Side-chain variants of a nanobody against a response regulator receiver domain-containing protein

The target is a response regulator receiver domain-containing protein from Sphingobacteriaceae.

Target sequence: MDTLTKILVIGTNEKILATVLRLLNTNESWRATGVSNAEEALQKCREQHYQILLIGAGLTDTEEHDLSRRIKEIHTDIHVIPHYGGGSGLLFAEIYLALGTTNQAQ

Starting nanobody, numbered sequentially rather than by an antibody scheme: QLQLQESGPGLVKPSETLSLTCTVSGGPLFLPNHIPGWIRQPPGKGLEWIGHIAHSGKTLYNPSLENRVTISVDTSKNQFSLKLSSVTAADTAVYYCARLRIKRIGGLLRLEFYRGQGTLVTVSS

Structure prediction before any mutation:
């Protein structure tokens, strides 16, 4: 039985965020949830466990690292992936490779 | 120095199969934490991951390319290949073979790849 992979996506552009969520949720083994800012991301992580945090391009490097640190205080094993520009084309590779580093521990 | 070189036809007709080969020189096809794969860049767009193949032979493909893609390995020639069937103008792109890896930097996971110089494939009548 395949385990559902929960993915949290933070994005400051609503249209881009909606597109990313739609693409991710076409994978029946994944469930992607979107938030528009760091405080919403933290609240979602307090409510349930996520394996992946995808960070859109709207945050600065400092904001990304600060969010990653705070989220890992809640979920120590979460993979935090900055998704820089270039659209959704590398998205699946980033997730598959990240899951390969720990997902095989099952 | 490890090098990757793409080869194959630069022009493919619609509905036909795009076929490319990547020749790896200066090192083994499979290295720890580096996975052979294919990426492409359509004109004016960002990079798009096509798929990759693990040492075990397991393949993973971009769902947007669904059942049109096959990646295979020929270890005797230190090569891996791409076949993309039923092409349309939307498949026109610069195609790169690559080794993909994910690396932890400052608490973040970043996709890295070492790629060939790329080959333009045009899908046109």
């Amino acid at each position: 039985m395949d385990t559902l992979t929960k993915i949290l996506v933070i994005g400051t552009n609503e249209k881009i965020l909606a597109t990313v969520l739609r693409l991710l949720n076409t994978n029946e083994s994944w469930r992607a949830t979107g938030v528009s800012n760091a405080e919403e991301a933290l609240q979602k992580c307090r409510e349930q466990h996520y394996q992946i945090l995808l960070i859109g391009a709207g945050l600065t490097d400092t904001e990304e690292h600060d969010l990653s640190r705070r989220i890992k205080e809640i979920h120590t094993d979460i993979h935090v992936i900055p998704h820089y520009g270039g659209g959704s084309g590398l998205l699946f590779a980033e997730i598959y490779l990240a899951l390969g580093t720990t997902n095989q521990a099952q | 120095q490890l090098q990757l070189q793409e080869s194959g036809p630069g022009l493919v007709k619609p509905s036909e199969t795009l076929s490319l080969t990547c020749t790896v020189s200066g090192g083994p096809l499979f290295l720890p934490n580096h996975i052979p794969g294919w990426i492409r860049q359509p004109p004016g767009k960002g990079l798009e991951w096509i798929g990759h193949i693990a040492h075990s032979g397991k393949t993973l493909y971009n769902p947007s390319l669904e059942n049109r893609v096959t990646i295979s390995v020929d270890t005797s020639k230190n090569q891996f290949s791409l076949k993309l069937s039923s092409v349309t103008a939307a498949d026109t792109a610069v195609y790169y073979c690559a080794r993909l890896r994910i690396k932890r930097i400052g608490g973040l996971l970043r996709l890295e790849f070492y790629r060939g110089q790329g080959t333009l494939v045009t899908v046109s009548s």

All structures and binding outcomes described here are computed predictions, not measurements.

With tryptophan in place of Ile35, in CDR1, the binder may well bind the target much as before. The isoleucine only grazes target Leu97, whereas the larger indole rests against it. Elsewhere, binder Gly107 loses its backbone hydrogen bond to target Ser68. The two changes may offset each other, or neither may matter much. The starting design remains the running best.

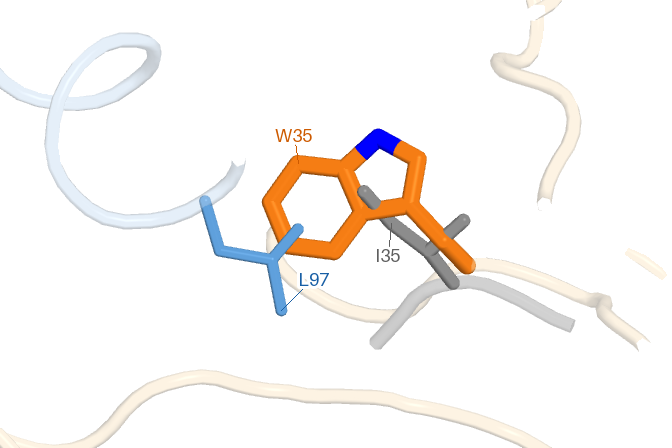
Tryptophan in place of binder Ile35 beside target Leu97, with the old side chain in gray, the new one in orange and the target in blue. In every panel, a dashed line is a polar contact in that particular model; only those that persist from model to model count as bonds in the text.

Leucine in place of Arg101 together with arginine in place of Leu111, both in CDR3, is expected to lower affinity sharply. In the running best, binder Arg101 brushes target Leu97, while binder Leu111 lies against target Leu90 and Glu94. The variant cannot be placed reliably on the target, so its contacts are unknown. Putting a charged group where a leucine is packed could be costly even with a glutamate nearby, but the effects of the two edits cannot be separated. Neither is kept.

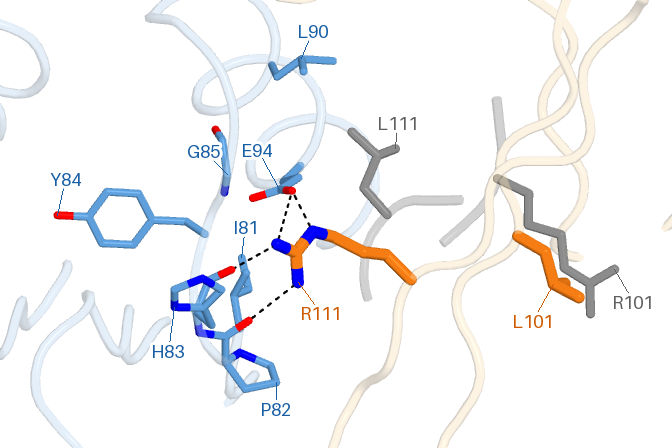
Arginine in place of binder Leu111 and leucine in place of binder Arg101, with target residues including Ile81, Tyr84, Leu90 and Glu94.

Against the running best, the variant with serine in place of Gly106 roughly ties on predicted affinity. This CDR3 position makes only glancing contact with target His65, before and after the edit. It appears to have room for a small side chain without profiting from one, and the glycine stays.

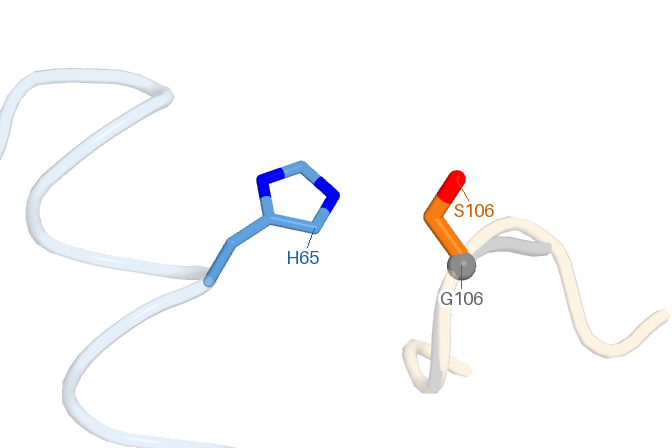
Serine in place of binder Gly106, near target His65.

Threonine in place of the same Gly106 is probably a wash for predicted binding. The threonine forms a hydrogen bond with target His65, but its neighbor in the binder, Gly107, gives up the backbone hydrogen bond to target Ser68. Trading one polar contact for another plausibly yields little, and the edit is not carried forward.

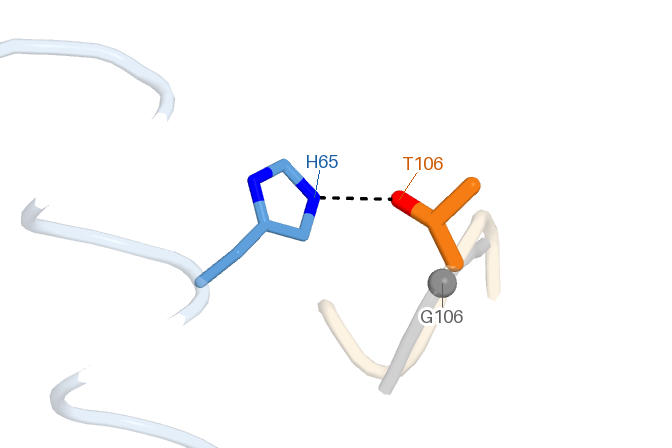
Threonine in place of binder Gly106, near target His65.

For tryptophan in place of Arg110, in CDR3, the computed binding outlook is strongly negative. The arginine lies along target Pro82 and Tyr84 and also forms a hydrogen bond with that tyrosine. No dependable bound arrangement emerges with tryptophan. A rigid, bulky indole may be unable to follow the path of a flexible side chain with a polar tip. Arg110 is retained.

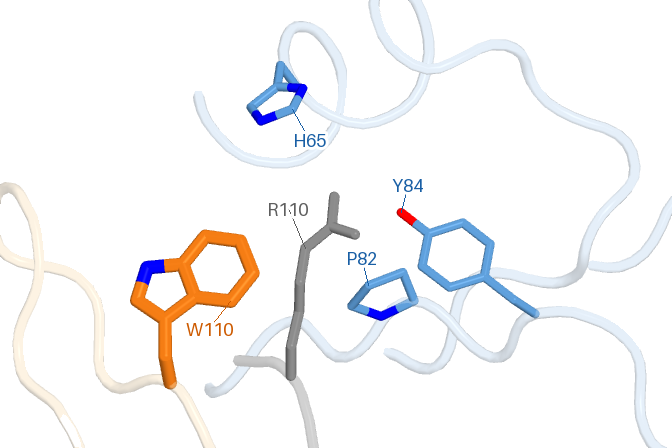
Tryptophan in place of binder Arg110, with the variant laid onto the earlier design's pose beside target His65, Pro82 and Tyr84.

Modeling suggests that leucine in place of Ile35 combined with isoleucine in place of Arg110 greatly loosens binding relative to the running best. The first edit alters a marginal contact with target Leu97, and the second removes the arginine that engages target Pro82 and Tyr84. The variant's position on the target is too uncertain to give new contacts. The previous variant casts suspicion on the loss of Arg110, although the CDR1 edit may contribute. Both are dropped.

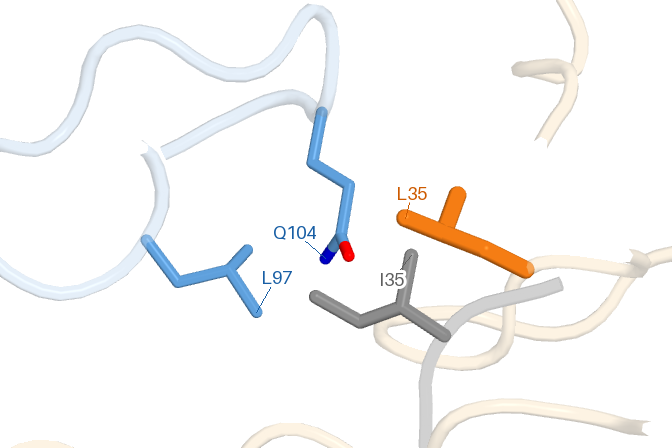
Leucine in place of binder Ile35, with target Leu97 and Gln104.

With leucine in place of Ile102, in CDR3, the binder is predicted to bind the target more avidly. Both side chains sit against Leu97 and Ala98 on a target helix, so the contacts alone do not explain the gain. Leucine branches one carbon farther from the backbone and may fit this nonpolar patch more comfortably. This variant becomes the running best.

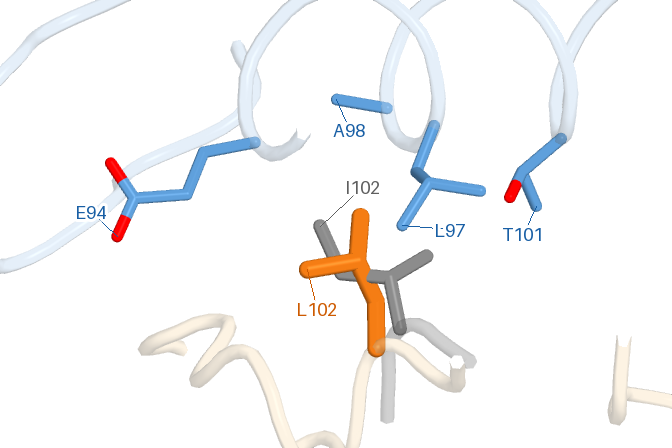
Leucine in place of binder Ile102, with target Glu94, Leu97, Ala98 and Thr101.

Lysine in place of Tyr61, in CDR2, is expected to leave affinity essentially intact. Either residue only skims target Tyr96, which suggests that this position is too peripheral to distinguish an aromatic ring from a charged chain. Binder Ile35 also settles against target Leu97, without evident benefit. The edit is not kept.

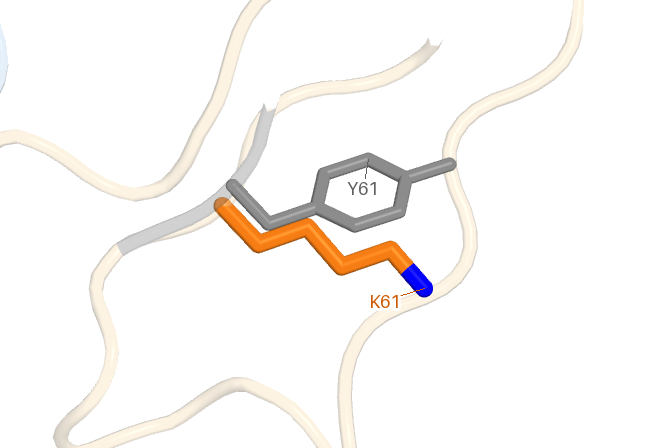
Lysine in place of binder Tyr61, with no target residue near enough to be drawn.

Against the running best, the variant with leucine in place of His52, in CDR2, loses on predicted affinity. The histidine rests on target Leu97, whereas the leucine meets target Ala93 and Tyr96 instead, and binder Ile35 takes up contact with Leu97. These nonpolar contacts apparently do not replace what the flat, polar imidazole provides. His52 stays.

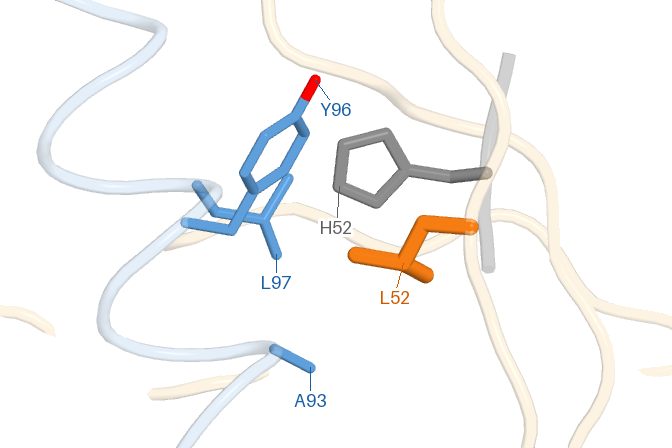
Leucine in place of binder His52, with target Ala93, Tyr96 and Leu97.

Tyrosine in place of Ile35 together with glutamine in place of His55 is a probable improvement in modeled binding. The CDR1 tyrosine lies against target Leu97, which the isoleucine hardly reaches. Position 55, in CDR2, has no consistent contact with the target as either residue. Fuller coverage of Leu97 is a tempting explanation, but tryptophan makes that contact without a gain, and neither edit is tested alone. Both join Leu102 in the new running best.

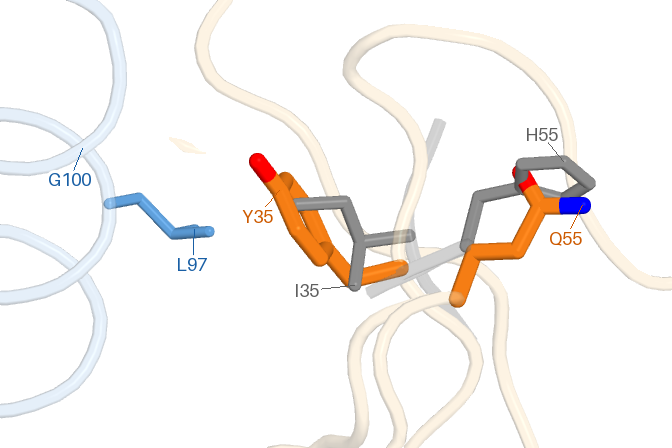
Tyrosine in place of binder Ile35 and glutamine in place of binder His55, with target Leu97 and Gly100.

For tyrosine in place of Lys103, in CDR3, the predicted binding outlook is strongly negative. Neither side chain keeps up a contact with the target, so the interface offers no direct explanation. An effect on the shape of the loop is one possibility. The lysine is retained.

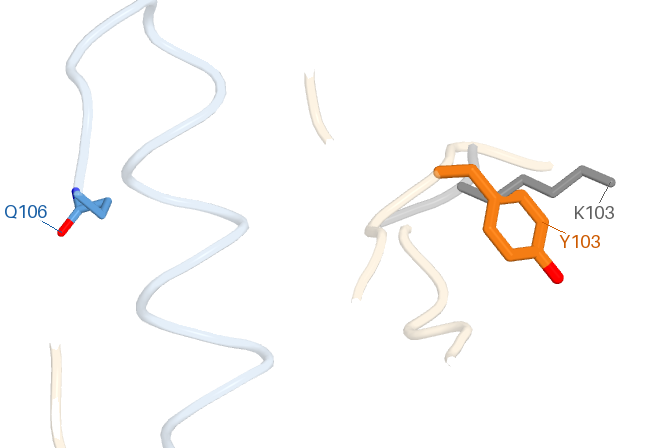
Tyrosine in place of binder Lys103, with target Gln106.

The modeled complex suggests that leucine in place of His52 combined with serine in place of Leu108 greatly loosens binding. Here binder Leu52 preserves the contact with target Leu97. In CDR3, Leu108 spans target His65, Val80 and Pro82, whereas the small, polar serine reaches only Pro82. An added contact between binder Leu109 and target Ala98 evidently does not compensate. Lost nonpolar packing at position 108 probably adds to the cost seen for Leu52 alone, although the serine is not tested separately. Neither edit is kept.

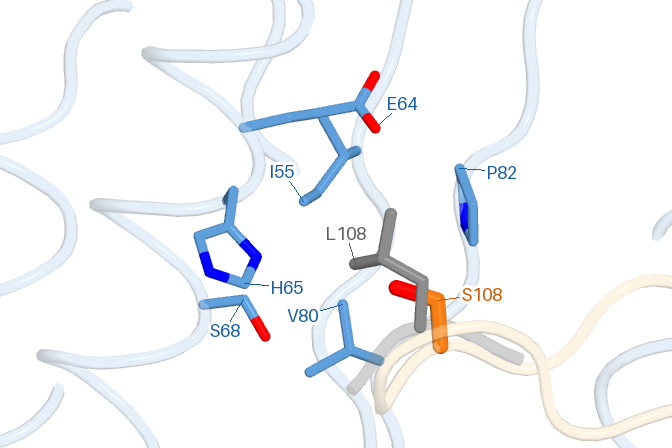
Serine in place of binder Leu108, with target Ile55, Glu64, His65, Ser68, Val80 and Pro82.

With glutamine in place of Arg104, in CDR3, the binder is predicted to bind the target about as before. The arginine holds a positive charge close to target Lys72, while the neutral glutamine only brushes that lysine. Removing the like-charge pairing brings no clear benefit, perhaps because water already screens it. The running best is unchanged.

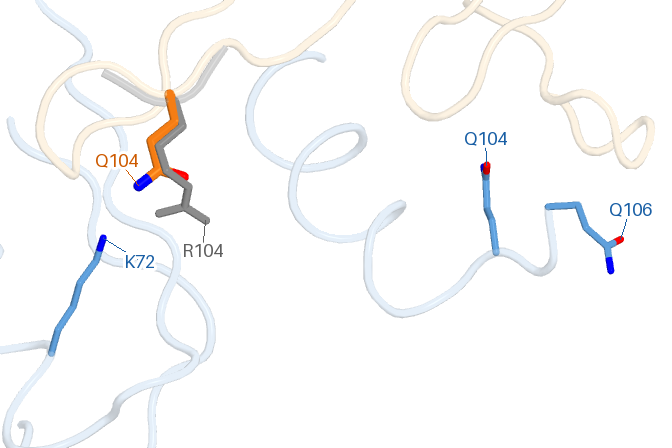
Glutamine in place of binder Arg104, with target Lys72, Gln104 and Gln106.

Isoleucine in place of His52 is expected to lower affinity for the target. The histidine's contact with target Leu97 dwindles to a light touch. Since leucine is also unfavorable, this CDR2 position seems to need something of the histidine's shape or polarity that a branched aliphatic side chain lacks, even opposite a target leucine. The histidine is again retained.

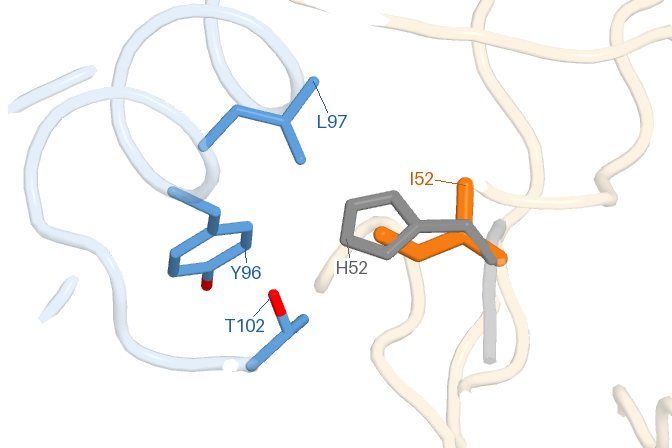
Isoleucine in place of binder His52, with target Tyr96, Leu97 and Thr102.

Against the running best, the variant with tyrosines in place of both Leu109 and Leu111 loses heavily on predicted affinity. In CDR3, Leu109 rests against target His79 and forms a backbone-to-backbone hydrogen bond with Val80 on the same target strand. Binder Leu111 meets target Leu90 and Glu94. With the two tyrosines, the model finds no trustworthy placement for the binder. The larger rings may crowd the loop away from the strand, though either edit could be responsible. Both leucines stay.

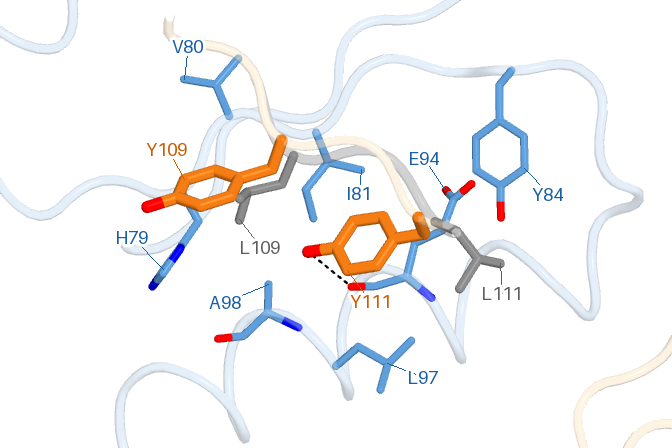
Tyrosines in place of binder Leu109 and Leu111, with target residues including His79, Val80, Tyr84, Glu94 and Ala98.

Arginine in place of Tyr35 is a probable wash in computed affinity. Like the tyrosine, the arginine lies against target Leu97, presumably through its aliphatic stem or flat guanidinium group. This CDR1 position thus appears to accept large side chains of quite different chemistry. The running best keeps its tyrosine.

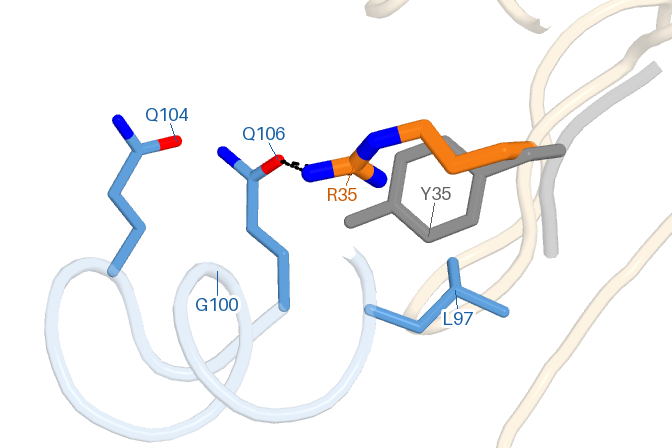
Arginine in place of binder Tyr35, with target Leu97, Gly100, Gln104 and Gln106.

For tyrosine in place of Gly107, in CDR3, the predicted binding outlook is strongly positive. The glycine offers backbone hydrogen bonds to target Ser68 and Lys72. The tyrosine instead stretches along that target helix, against His65, Ser68, Arg69 and Lys72, while binder Leu108 exchanges its contact with target His65 for one with target Glu64. The ring plausibly covers surface that glycine leaves bare, including the nonpolar stems of the arginine and lysine. The edit is carried forward.

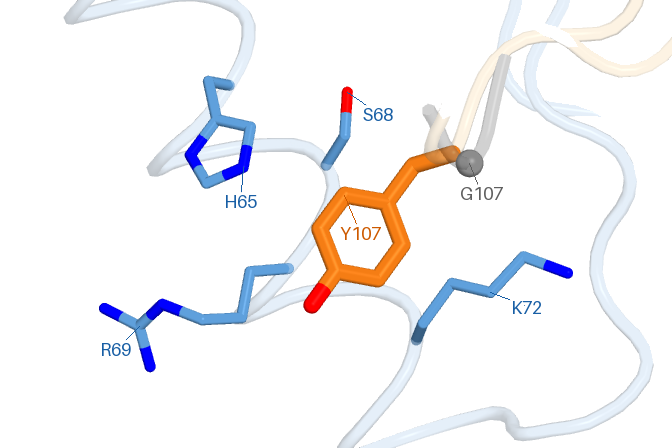
Tyrosine in place of binder Gly107, with target His65, Ser68, Arg69 and Lys72.

This variant is the best design overall. It differs from the start by Tyr35, Gln55, Leu102 and Tyr107, is predicted to bind far better, and has a confidently modeled interface.

Final sequence: QLQLQESGPGLVKPSETLSLTCTVSGGPLFLPNHYPGWIRQPPGKGLEWIGHIAQSGKTLYNPSLENRVTISVDTSKNQFSLKLSSVTAADTAVYYCARLRLKRIGYLLRLEFYRGQGTLVTVSS

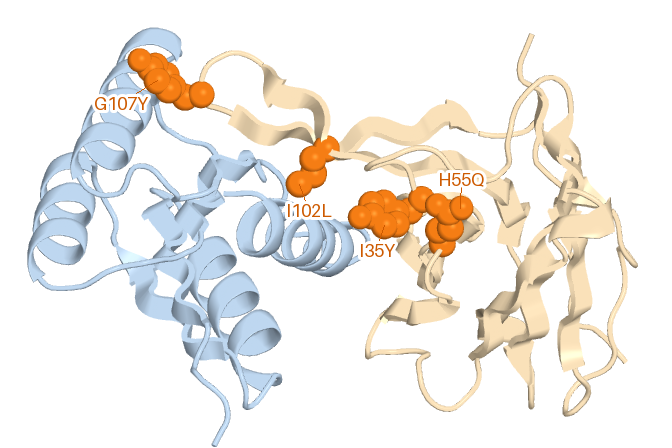
The whole final complex, with the target in pale blue, the binder in pale orange and the side chains that differ from the start as orange spheres.

The predictions favor a binder that covers three parts of this target. The first is the largely nonpolar helical surface from Leu90 to Ala98. Binder Tyr35, His52, Leu100 and Leu102 gather around target Leu97, and binder Leu111 meets target Leu90 and Glu94. Leucine is preferred to isoleucine at binder position 102, histidine to either of them at 52, and position 35 tolerates several large side chains. Binder Glu48, Trp49, Leu60 and Pro63 extend the interface over target Gly89, Phe92, Ala93 and Tyr96, but their preferences are untested.

The second part is the target strand from His79 to Pro82, where the predictions favor keeping binder Leu108, Leu109 and Arg110, along with the backbone hydrogen bond to target Val80. The third is the target helix from Glu64 to Lys72, which is much better served by a tyrosine ring than by glycine at binder position 107. The substitutions tried at binder positions 61, 104 and 106 make little difference.

The predictions argue against branched aliphatic residues at binder position 52, tryptophan at 110, and tyrosine at 103, even though that position has no stable target contact. On the less direct evidence of paired edits, they also disfavor shrinking Leu108 to serine, replacing Arg110 with isoleucine, and introducing tyrosine at 109 or tyrosine or arginine at 111.